# Shaping an antibody to fit an HxlR-type protein

A tyrosine on one of the target's helices offers a binder both an aromatic ring to lean on and a hydroxyl for hydrogen bonding. Around it lie hydrophobic side chains and a stretch rich in glutamate. The target is an HTH hxlR-type domain-containing protein from Chloroflexota, and the binder is an antibody Fv.

Target sequence: MKLTCPIEKAASFLGAKWTLEIIYFLQEPRRFCELQELLGGINPVTLTQRLKLLEAEGILNREVVPDAQRHVEYELTAKGKDLVAVYQDLSMWVSRWYTEEAH

Starting heavy and light chains: VH: EVQLQESGPSLVKPSQTLSLTCSVTGDSISGGRWSWIRKFPGNKLEYMGYIRYSGRTFYHPSLKSRISITRDTSKNQYYLQLNSVTTEDTATYYCARLSAGYWGQGTSVTVSS VL: DIVLTQSPATLSVTPGDSVSLSCRASQSVLMNLHWYQQKSHESPRLLIKYAYMRASGIPSRFSGSGSGTDFTLSINSVETEDFGMYFCQQSFSKLVTFGGGTKLEIK

The predicted pose of the binder on its target:
């Protein structure tokens, strides 16, 4: 079998729309509806699918808060938090090429 | 509508313990981070710390030896205890849920003999 | 600690002027920079979250920009109710910090 390219592995769980933004906003614990608001009203089926994939990859935890069955919170794992460091380089690249075009 | 309201004494003597209560209505404190922030004379804001539903806390390093943040989820309240106060602890104290932008009205506390 | 430096300390303007307030962070906070307004005898009011997202109910004359270390709050055509203090706040660190504030006052 061919060796899997590291970029291909990353793309397998980061490549879908919304995924980078979901990870970004989960630097703090969030409820599902808070994520929907931050993401400009993402379709709830889509958000559920993204959250399940990220949980399966060990990027985030889903936590049921005691005494509140409808209070589910999402938060990055240590693995997910480590990935946020990549956002520094991504943000710098976007700023270099797109900030002046925003005018 | 989520509302936060601070309550407690407005005057505390040096070396005593400042105790404040934040009462929350319109949402449960069983989720998220619930914070205490203070504003000194001269408009300097200082983050004091938070409590999560699990009881896990974070405290400003300069306050760690004398601060305690606790909660009572059955009353939907959380609390600030600041031990061994001095006149430098004179400030307006706020409870807040920063991620949502919710702040209490603030309570003015003076530490004086 | 992440130090937030706001400038200018005071900005005197006439209603109708457009203004920009600066906040600089001592290290990158990505987009984890938020803006508050505080009028005398009131609680802080969240204006802008995540550098550019207006909070609910905030007029469109308020806008935010920047990322990393340099951030700007812009007020297009200042109204009389806009005078007061403005603070930036970062949430990148568990140790949340605030800027020293900019006072927006009538000229």
């Amino acid at each position: 079998m061919k060796l899997t390219c590291p970029i291909e592995k990353a793309a397998s769980f980061l490549g879908a729309k919304w995924t980078l933004e979901i990870i970004y906003f989960l630097q703090e614990p969030r409820r599902f509806c808070e994520l929907q608001e931050l993401l400009g009203g993402i379709n709830p089926v889509t958000l559920t699918q993204r959250l399940k994939l990220l949980e399966a990859e060990g990027i985030l935890n889903r936590e049921v808060v005691p005494d509140a069955q409808r209070h589910v919170e999402y938060e990055l794992t240590a693995k997910g938090k480590d990935l946020v460091a990549v956002y520094q380089d991504l943000s710098m690249w976007v700023s270099r090429w797109y900030t002046e075009e925003a005018h | 509508e989520v509302q936060l309201q601070e309550s407690g004494p407005s005057l505390v003597k040096p070396s005593q313990t400042l105790s404040l209560t934040c009462s929350v209505t319109g949402d449960s404190i069983s989720g998220g981070r619930w914070s205490w922030i203070r504003k000194f004379p001269g408009n300097k804001l200082e983050y004091m710390g938070y409590i999560r539903y699990s009881g896990r806390t974070f405290y400003h390093p300069s306050l760690k030896s004398r601060i305690s943040i606790t909660r009572d989820t059955s009353k939907n309240q959380y609390y600030l205890q600041l031990n061994s106060v001095t006149t430098e602890d004179t400030a307006t104290y706020y409870c807040a849920r920063l991620s949502a932008g919710y702040w209490g009205q603030g309570t003015s506390v003076t530490v004086s003999s | 600690d992440i130090v937030l430096t706001q400038s200018p300390a005071t900005l005197s303007v006439t209603p109708g002027d457009s203004v920009s307030l600066s906040c600089r962070a001592s290290q990158s906070v990505l987009m984890n920079l938020h803006w508050y307004q505080q009028k005398s005898h009131e609680s802080p009011r969240l204006l802008i979250k995540y550098a550019y997202m207006r909070a609910s109910g905030i007029p469109s004359r308020f806008s935010g920009s920047g990322s990393g270390t340099d951030f700007t709050l812009s007020i297009n055509s200042v109204e009389t109710e806009d005078f007061g203090m403005y603070f930036c706040q970062q949430s990148f660190s568990k140790l949340v910090t605030f800027g020293g504030g900019t006072k927006l006052e009538i000229k």

All structures and binding effects described here come from computation, and none has been measured. Numbering runs sequentially along each chain. Antibody residues are marked heavy or light, and all others belong to the target.

Initially, the light chain surrounds that tyrosine, Tyr24, while the heavy chain forms salt bridges with Arg31, Glu34 and Glu75. Each round tests one or two swaps against the incumbent, the best design so far.

## Round 1

What happens with leucine in place of both heavy Tyr53 and light Asn32?

Result: The pair is expected to reduce affinity sharply. In the incumbent, heavy Tyr53 in CDR-H2 hydrogen-bonds to Glu63 and rests against it, Val65 and Pro66, while light Asn32 in CDR-L1 hydrogen-bonds to Tyr24. Leucine's side chain cannot hydrogen-bond, which may matter, but the variant has no reliable pose and neither swap can be singled out.

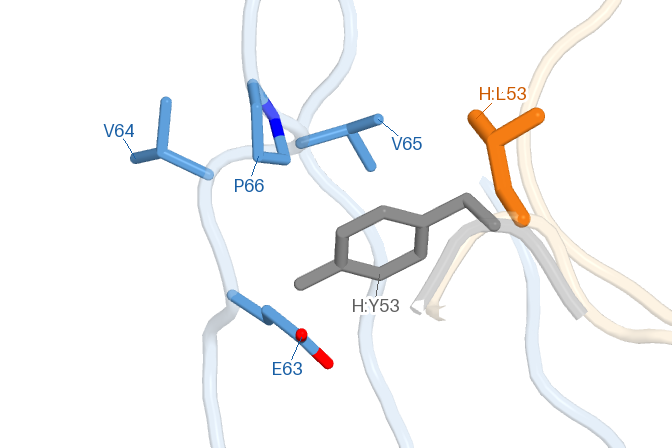
Leucine in place of heavy Tyr53, overlaid on the earlier pose near Glu63, Val65 and Pro66, with the old side chain gray, the new one orange and the target blue. Only one of the repeated predictions is pictured each time, with dashes for its possible hydrogen bonds; the text goes by what most predictions agree on, which may be fewer bonds.

## Round 2

How does the design fare with glutamine in place of light Leu30 and tryptophan in place of light Tyr50?

Result: Together they are expected to reduce affinity greatly. Light Leu30 in CDR-L1 nestles against Tyr24, Tyr87 and Gln88. Light Tyr50 in CDR-L2 lies against Tyr24, Phe25 and Leu38 and hydrogen-bonds to Arg30. Added polarity at the first site or bulk at the second could be responsible, but the variant's placement is uncertain.

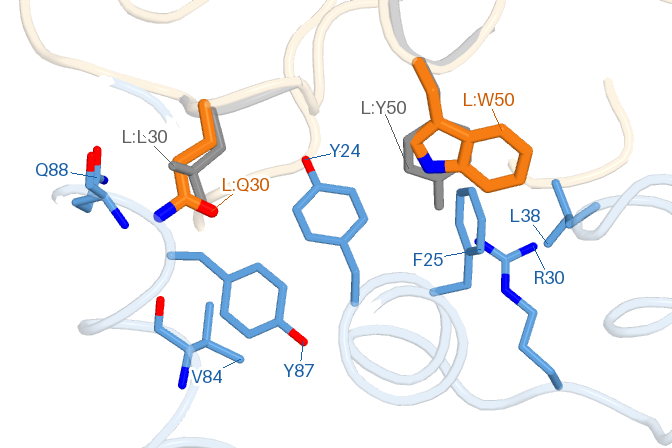
Glutamine in place of light Leu30 and tryptophan in place of light Tyr50, overlaid on the earlier pose near Tyr24, Phe25, Leu38 and Tyr87.

## Round 3

What does glutamine in place of light Ser91 do?

Result: This swap is expected to reduce affinity severely, and no dependable pose emerges. The CDR-L3 serine only grazes Glu28, so its contacts do not explain the loss. There may be little room for a longer side chain.

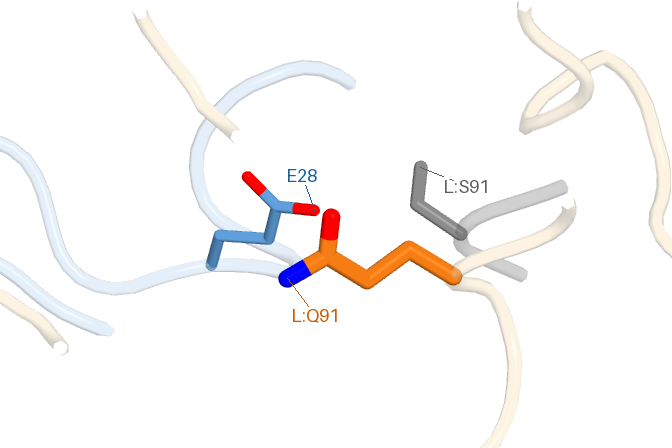
Glutamine in place of light Ser91, with Glu28.

## Round 4

What follows from leucine in place of heavy Ala100 and isoleucine in place of light Leu30?

Result: The combination is expected to enhance affinity and becomes the incumbent. Heavy Leu100 in CDR-H3 reaches Glu34, where alanine made no lasting contact, and light Ile30 keeps leucine's contacts with Tyr24, Tyr87 and Gln88. Elsewhere, heavy Arg52 gains packing on Pro29 and a salt bridge to Glu73, and the backbone of light Gly66 hydrogen-bonds to the target's Glu100. A closer overall fit is plausible, though neither swap can claim the credit alone.

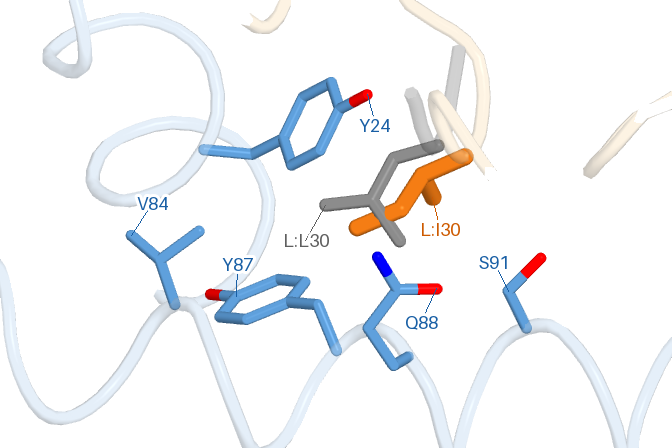
Isoleucine in place of light Leu30, with Tyr24, Tyr87 and Gln88.

## Round 5

What is the effect of asparagine in place of light Tyr50?

Result: A large reduction in affinity is expected, and the variant cannot be placed with confidence. Small, polar asparagine probably cannot cover Tyr24, Phe25 and Leu38 as the ring does.

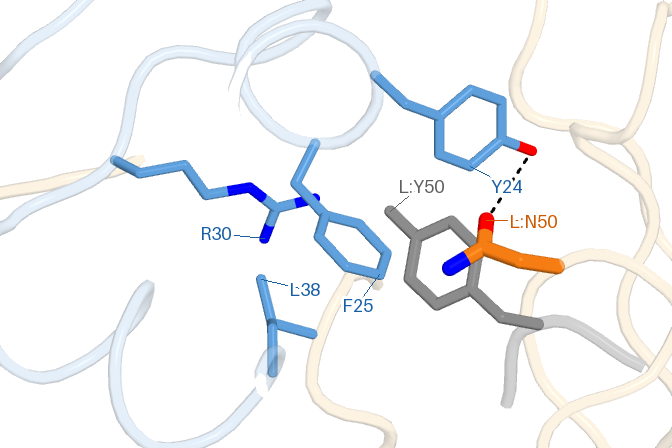
Asparagine in place of light Tyr50, with Tyr24, Phe25, Arg30 and Leu38.

## Round 6

How does tyrosine in place of light Ile30 perform?

Result: Tyrosine is expected to reduce affinity steeply. The space among Tyr24, Tyr87 and Gln88 accepts leucine or isoleucine and may be too tight for a ring, although there is no trustworthy pose to confirm this.

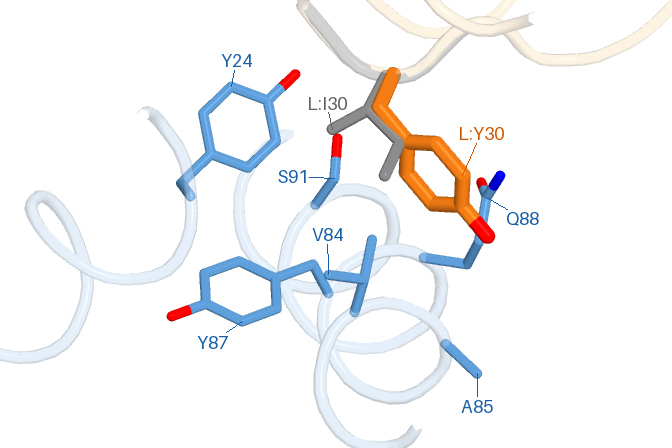
Tyrosine in place of light Ile30, overlaid on the earlier pose near Tyr24, Tyr87 and Gln88.

## Round 7

What comes of histidine in place of heavy Ser99?

Result: The swap is expected to reduce affinity. Serine in CDR-H3 merely brushes Glu28, Arg30 and Glu34, whereas histidine hydrogen-bonds to Glu28 and Arg30 and presses against Glu28. However, the bond from light Gly66 to Glu100 disappears. A local gain may come at the expense of fit elsewhere.

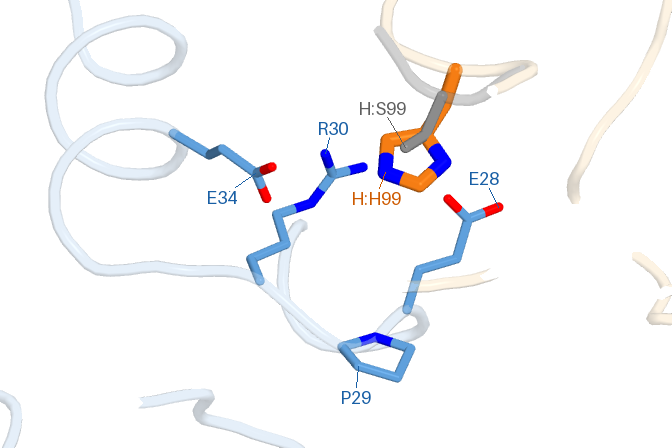
Histidine in place of heavy Ser99, with Glu28, Arg30 and Glu34.

## Round 8

What happens with phenylalanine in place of light Asn32?

Result: Phenylalanine is expected to reduce affinity drastically and leaves the pose unresolved. Asparagine touches Tyr24 and hydrogen-bonds to it through both backbone and side chain. This failure, like that of the leucine-containing pair in round 1, is consistent with a need for a compact polar group here.

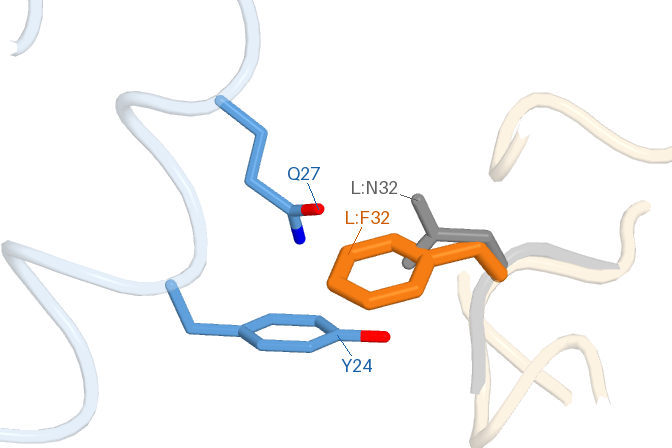
Phenylalanine in place of light Asn32, overlaid on the earlier pose near Tyr24 and Gln27.

## Round 9

What does lysine in place of heavy Ser54 bring?

Result: Lysine is expected to enhance affinity and joins the incumbent. Neither residue at this CDR-H2 position makes steady contact with the target. Heavy Ser28 gains contact with Asp67, while heavy Arg52 leaves Pro29 and heavy Tyr53 loses its hydrogen bond to Glu63. These shifts offer no clear explanation, though positive charge may suit the acidic surface at a distance.

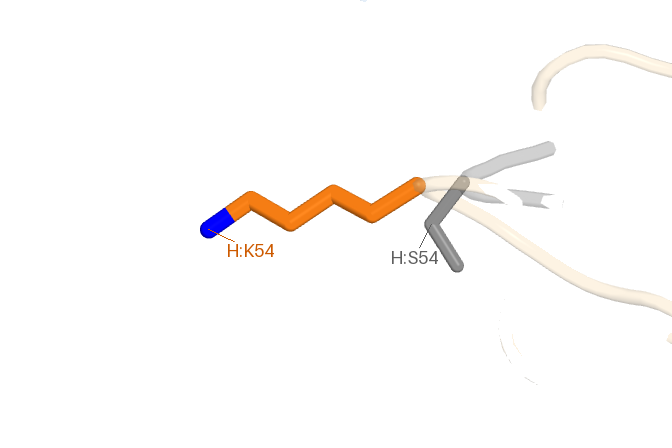
Lysine in place of heavy Ser54, with no target residue near enough to draw.

## Round 10

How does the design respond to phenylalanine in place of heavy Arg52?

Result: Affinity is expected to fall. The CDR-H2 arginine forms a salt bridge with Glu75, while phenylalanine leans on Pro29 instead. Light Met31 also gains packing on Tyr24, but these nonpolar contacts apparently cannot replace the charge pair.

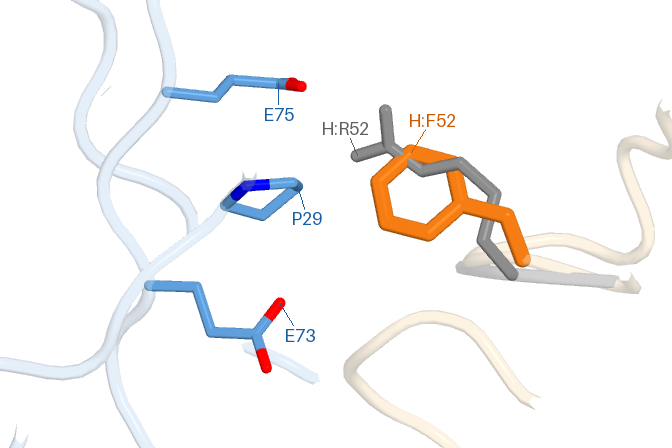
Phenylalanine in place of heavy Arg52, with Pro29, Glu73 and Glu75.

## Round 11

What about threonine in place of heavy Ser30 and phenylalanine in place of heavy Arg56?

Result: The pair is expected to leave affinity about the same, so the incumbent stays. In CDR-H1, threonine settles against Val65 and Pro66, which serine only skims, and light Met31 gains packing on Tyr24. Heavy position 56 in CDR-H2 has no stable target contact with either side chain. The swaps may each matter little, or they may cancel.

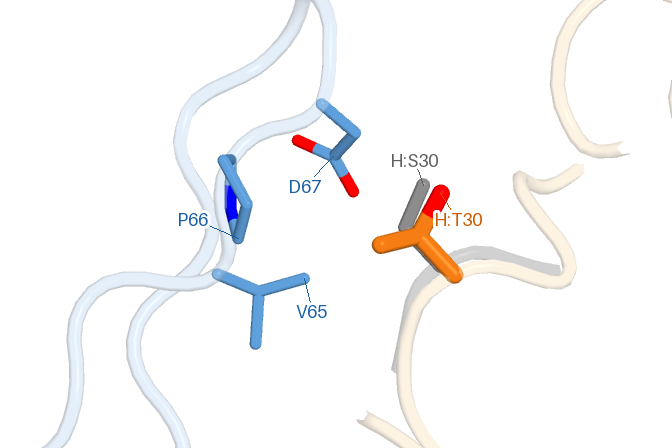
Threonine in place of heavy Ser30, with Val65, Pro66 and Asp67.

## Round 12

What is the outcome with glutamate in place of heavy Gly32?

Result: Little change in affinity is expected, and the swap is not kept. Glutamate in CDR-H1 lies against Arg31 and forms a salt bridge with it, but glycine's backbone hydrogen bond to Glu73 is lost. Heavy Arg52 and light Met31 gain packing on Pro29 and Tyr24 respectively, while heavy Ser28 leaves Asp67. Gains and losses seem to balance.

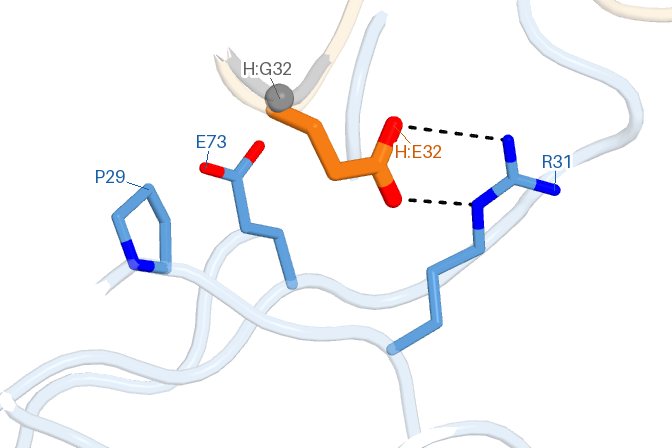
Glutamate in place of heavy Gly32, with Pro29, Arg31 and Glu73.

## Round 13

And what of valine in place of heavy Gly32?

Result: This swap is expected to enhance affinity and is carried forward. Valine preserves the backbone bond to Glu73, and heavy Ser28 gains a backbone bond to Arg31. Heavy Arg52 packs against Pro29 and light Met31 against Tyr24, although light Ser28 loses a backbone bond to Gln88. Valine may steady the flexible loop while keeping the link that glutamate gives up.

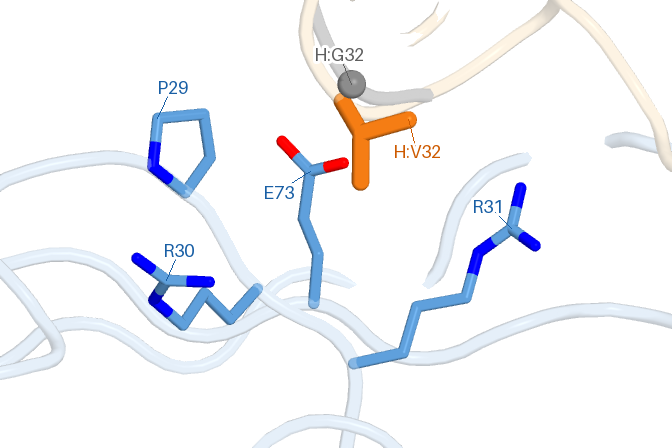
Valine in place of heavy Gly32, with Pro29, Arg31 and Glu73.

## Round 14

What does phenylalanine in place of light Tyr50 do?

Result: Affinity is expected to hold roughly steady, and the incumbent keeps tyrosine. Phenylalanine loses the hydrogen bond to Arg30 but still covers Tyr24, Phe25 and Leu38. Set beside the asparagine variant, this suggests that the ring matters much more than the hydroxyl.

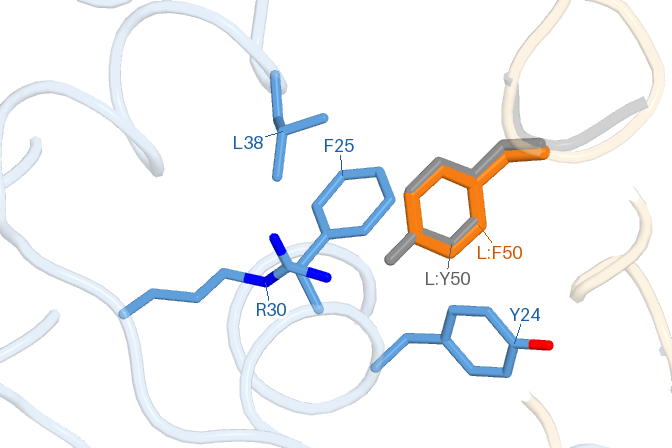
Phenylalanine in place of light Tyr50, with Tyr24, Phe25, Arg30 and Leu38.

## Round 15

How does threonine in place of light Ile30 fare?

Result: Threonine is expected to reduce affinity. It still touches Tyr24 and Gln88 and adds a hydrogen bond to Tyr24, but no longer reaches Tyr87. Filling this space with a nonpolar side chain seems to be worth more than the new bond.

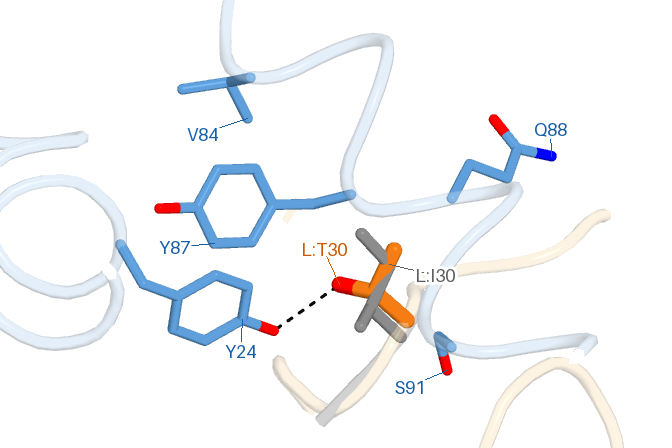
Threonine in place of light Ile30, with Tyr24, Tyr87 and Gln88.

## The final design

The best design comes from round 13 and carries heavy Val32, Lys54 and Leu100 with light Ile30. Its modelled interface is confident, and together these swaps are expected to enhance affinity greatly over the start.

Final sequences: VH: EVQLQESGPSLVKPSQTLSLTCSVTGDSISGVRWSWIRKFPGNKLEYMGYIRYKGRTFYHPSLKSRISITRDTSKNQYYLQLNSVTTEDTATYYCARLSLGYWGQGTSVTVSS VL: DIVLTQSPATLSVTPGDSVSLSCRASQSVIMNLHWYQQKSHESPRLLIKYAYMRASGIPSRFSGSGSGTDFTLSINSVETEDFGMYFCQQSFSKLVTFGGGTKLEIK

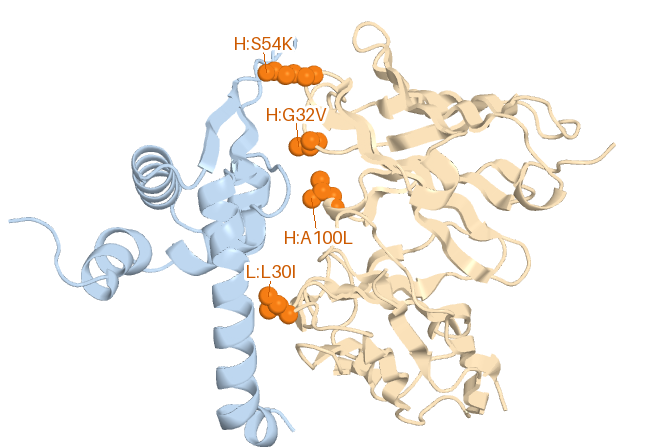
The final complex, with the target pale blue, the binder pale orange and the side chains that differ from the start as orange spheres.

## What this target wants

Around Tyr24, the predictions favor a closely fitted light chain: a medium-sized aliphatic side chain at position 30, asparagine at 32, and tyrosine or phenylalanine at 50 to cover Phe25 and Leu38 as well. They disfavor tyrosine or threonine at light 30, phenylalanine at light 32, asparagine at light 50 and glutamine at light 91.

On the heavy chain, they favor Arg52 facing Glu73 and Glu75, lysine at 54, valine at 32 with its backbone bond to Glu73, and serine over histidine at 99. Heavy Asp27 and Arg97 keep their salt bridges to Arg31 and Glu34, though neither is varied. Heavy Tyr53 and Leu100 supply packing, but their separate contributions remain unknown. Avoid judging a swap by a new hydrogen bond or salt bridge alone, since the predictions favor changes that also preserve the surrounding fit.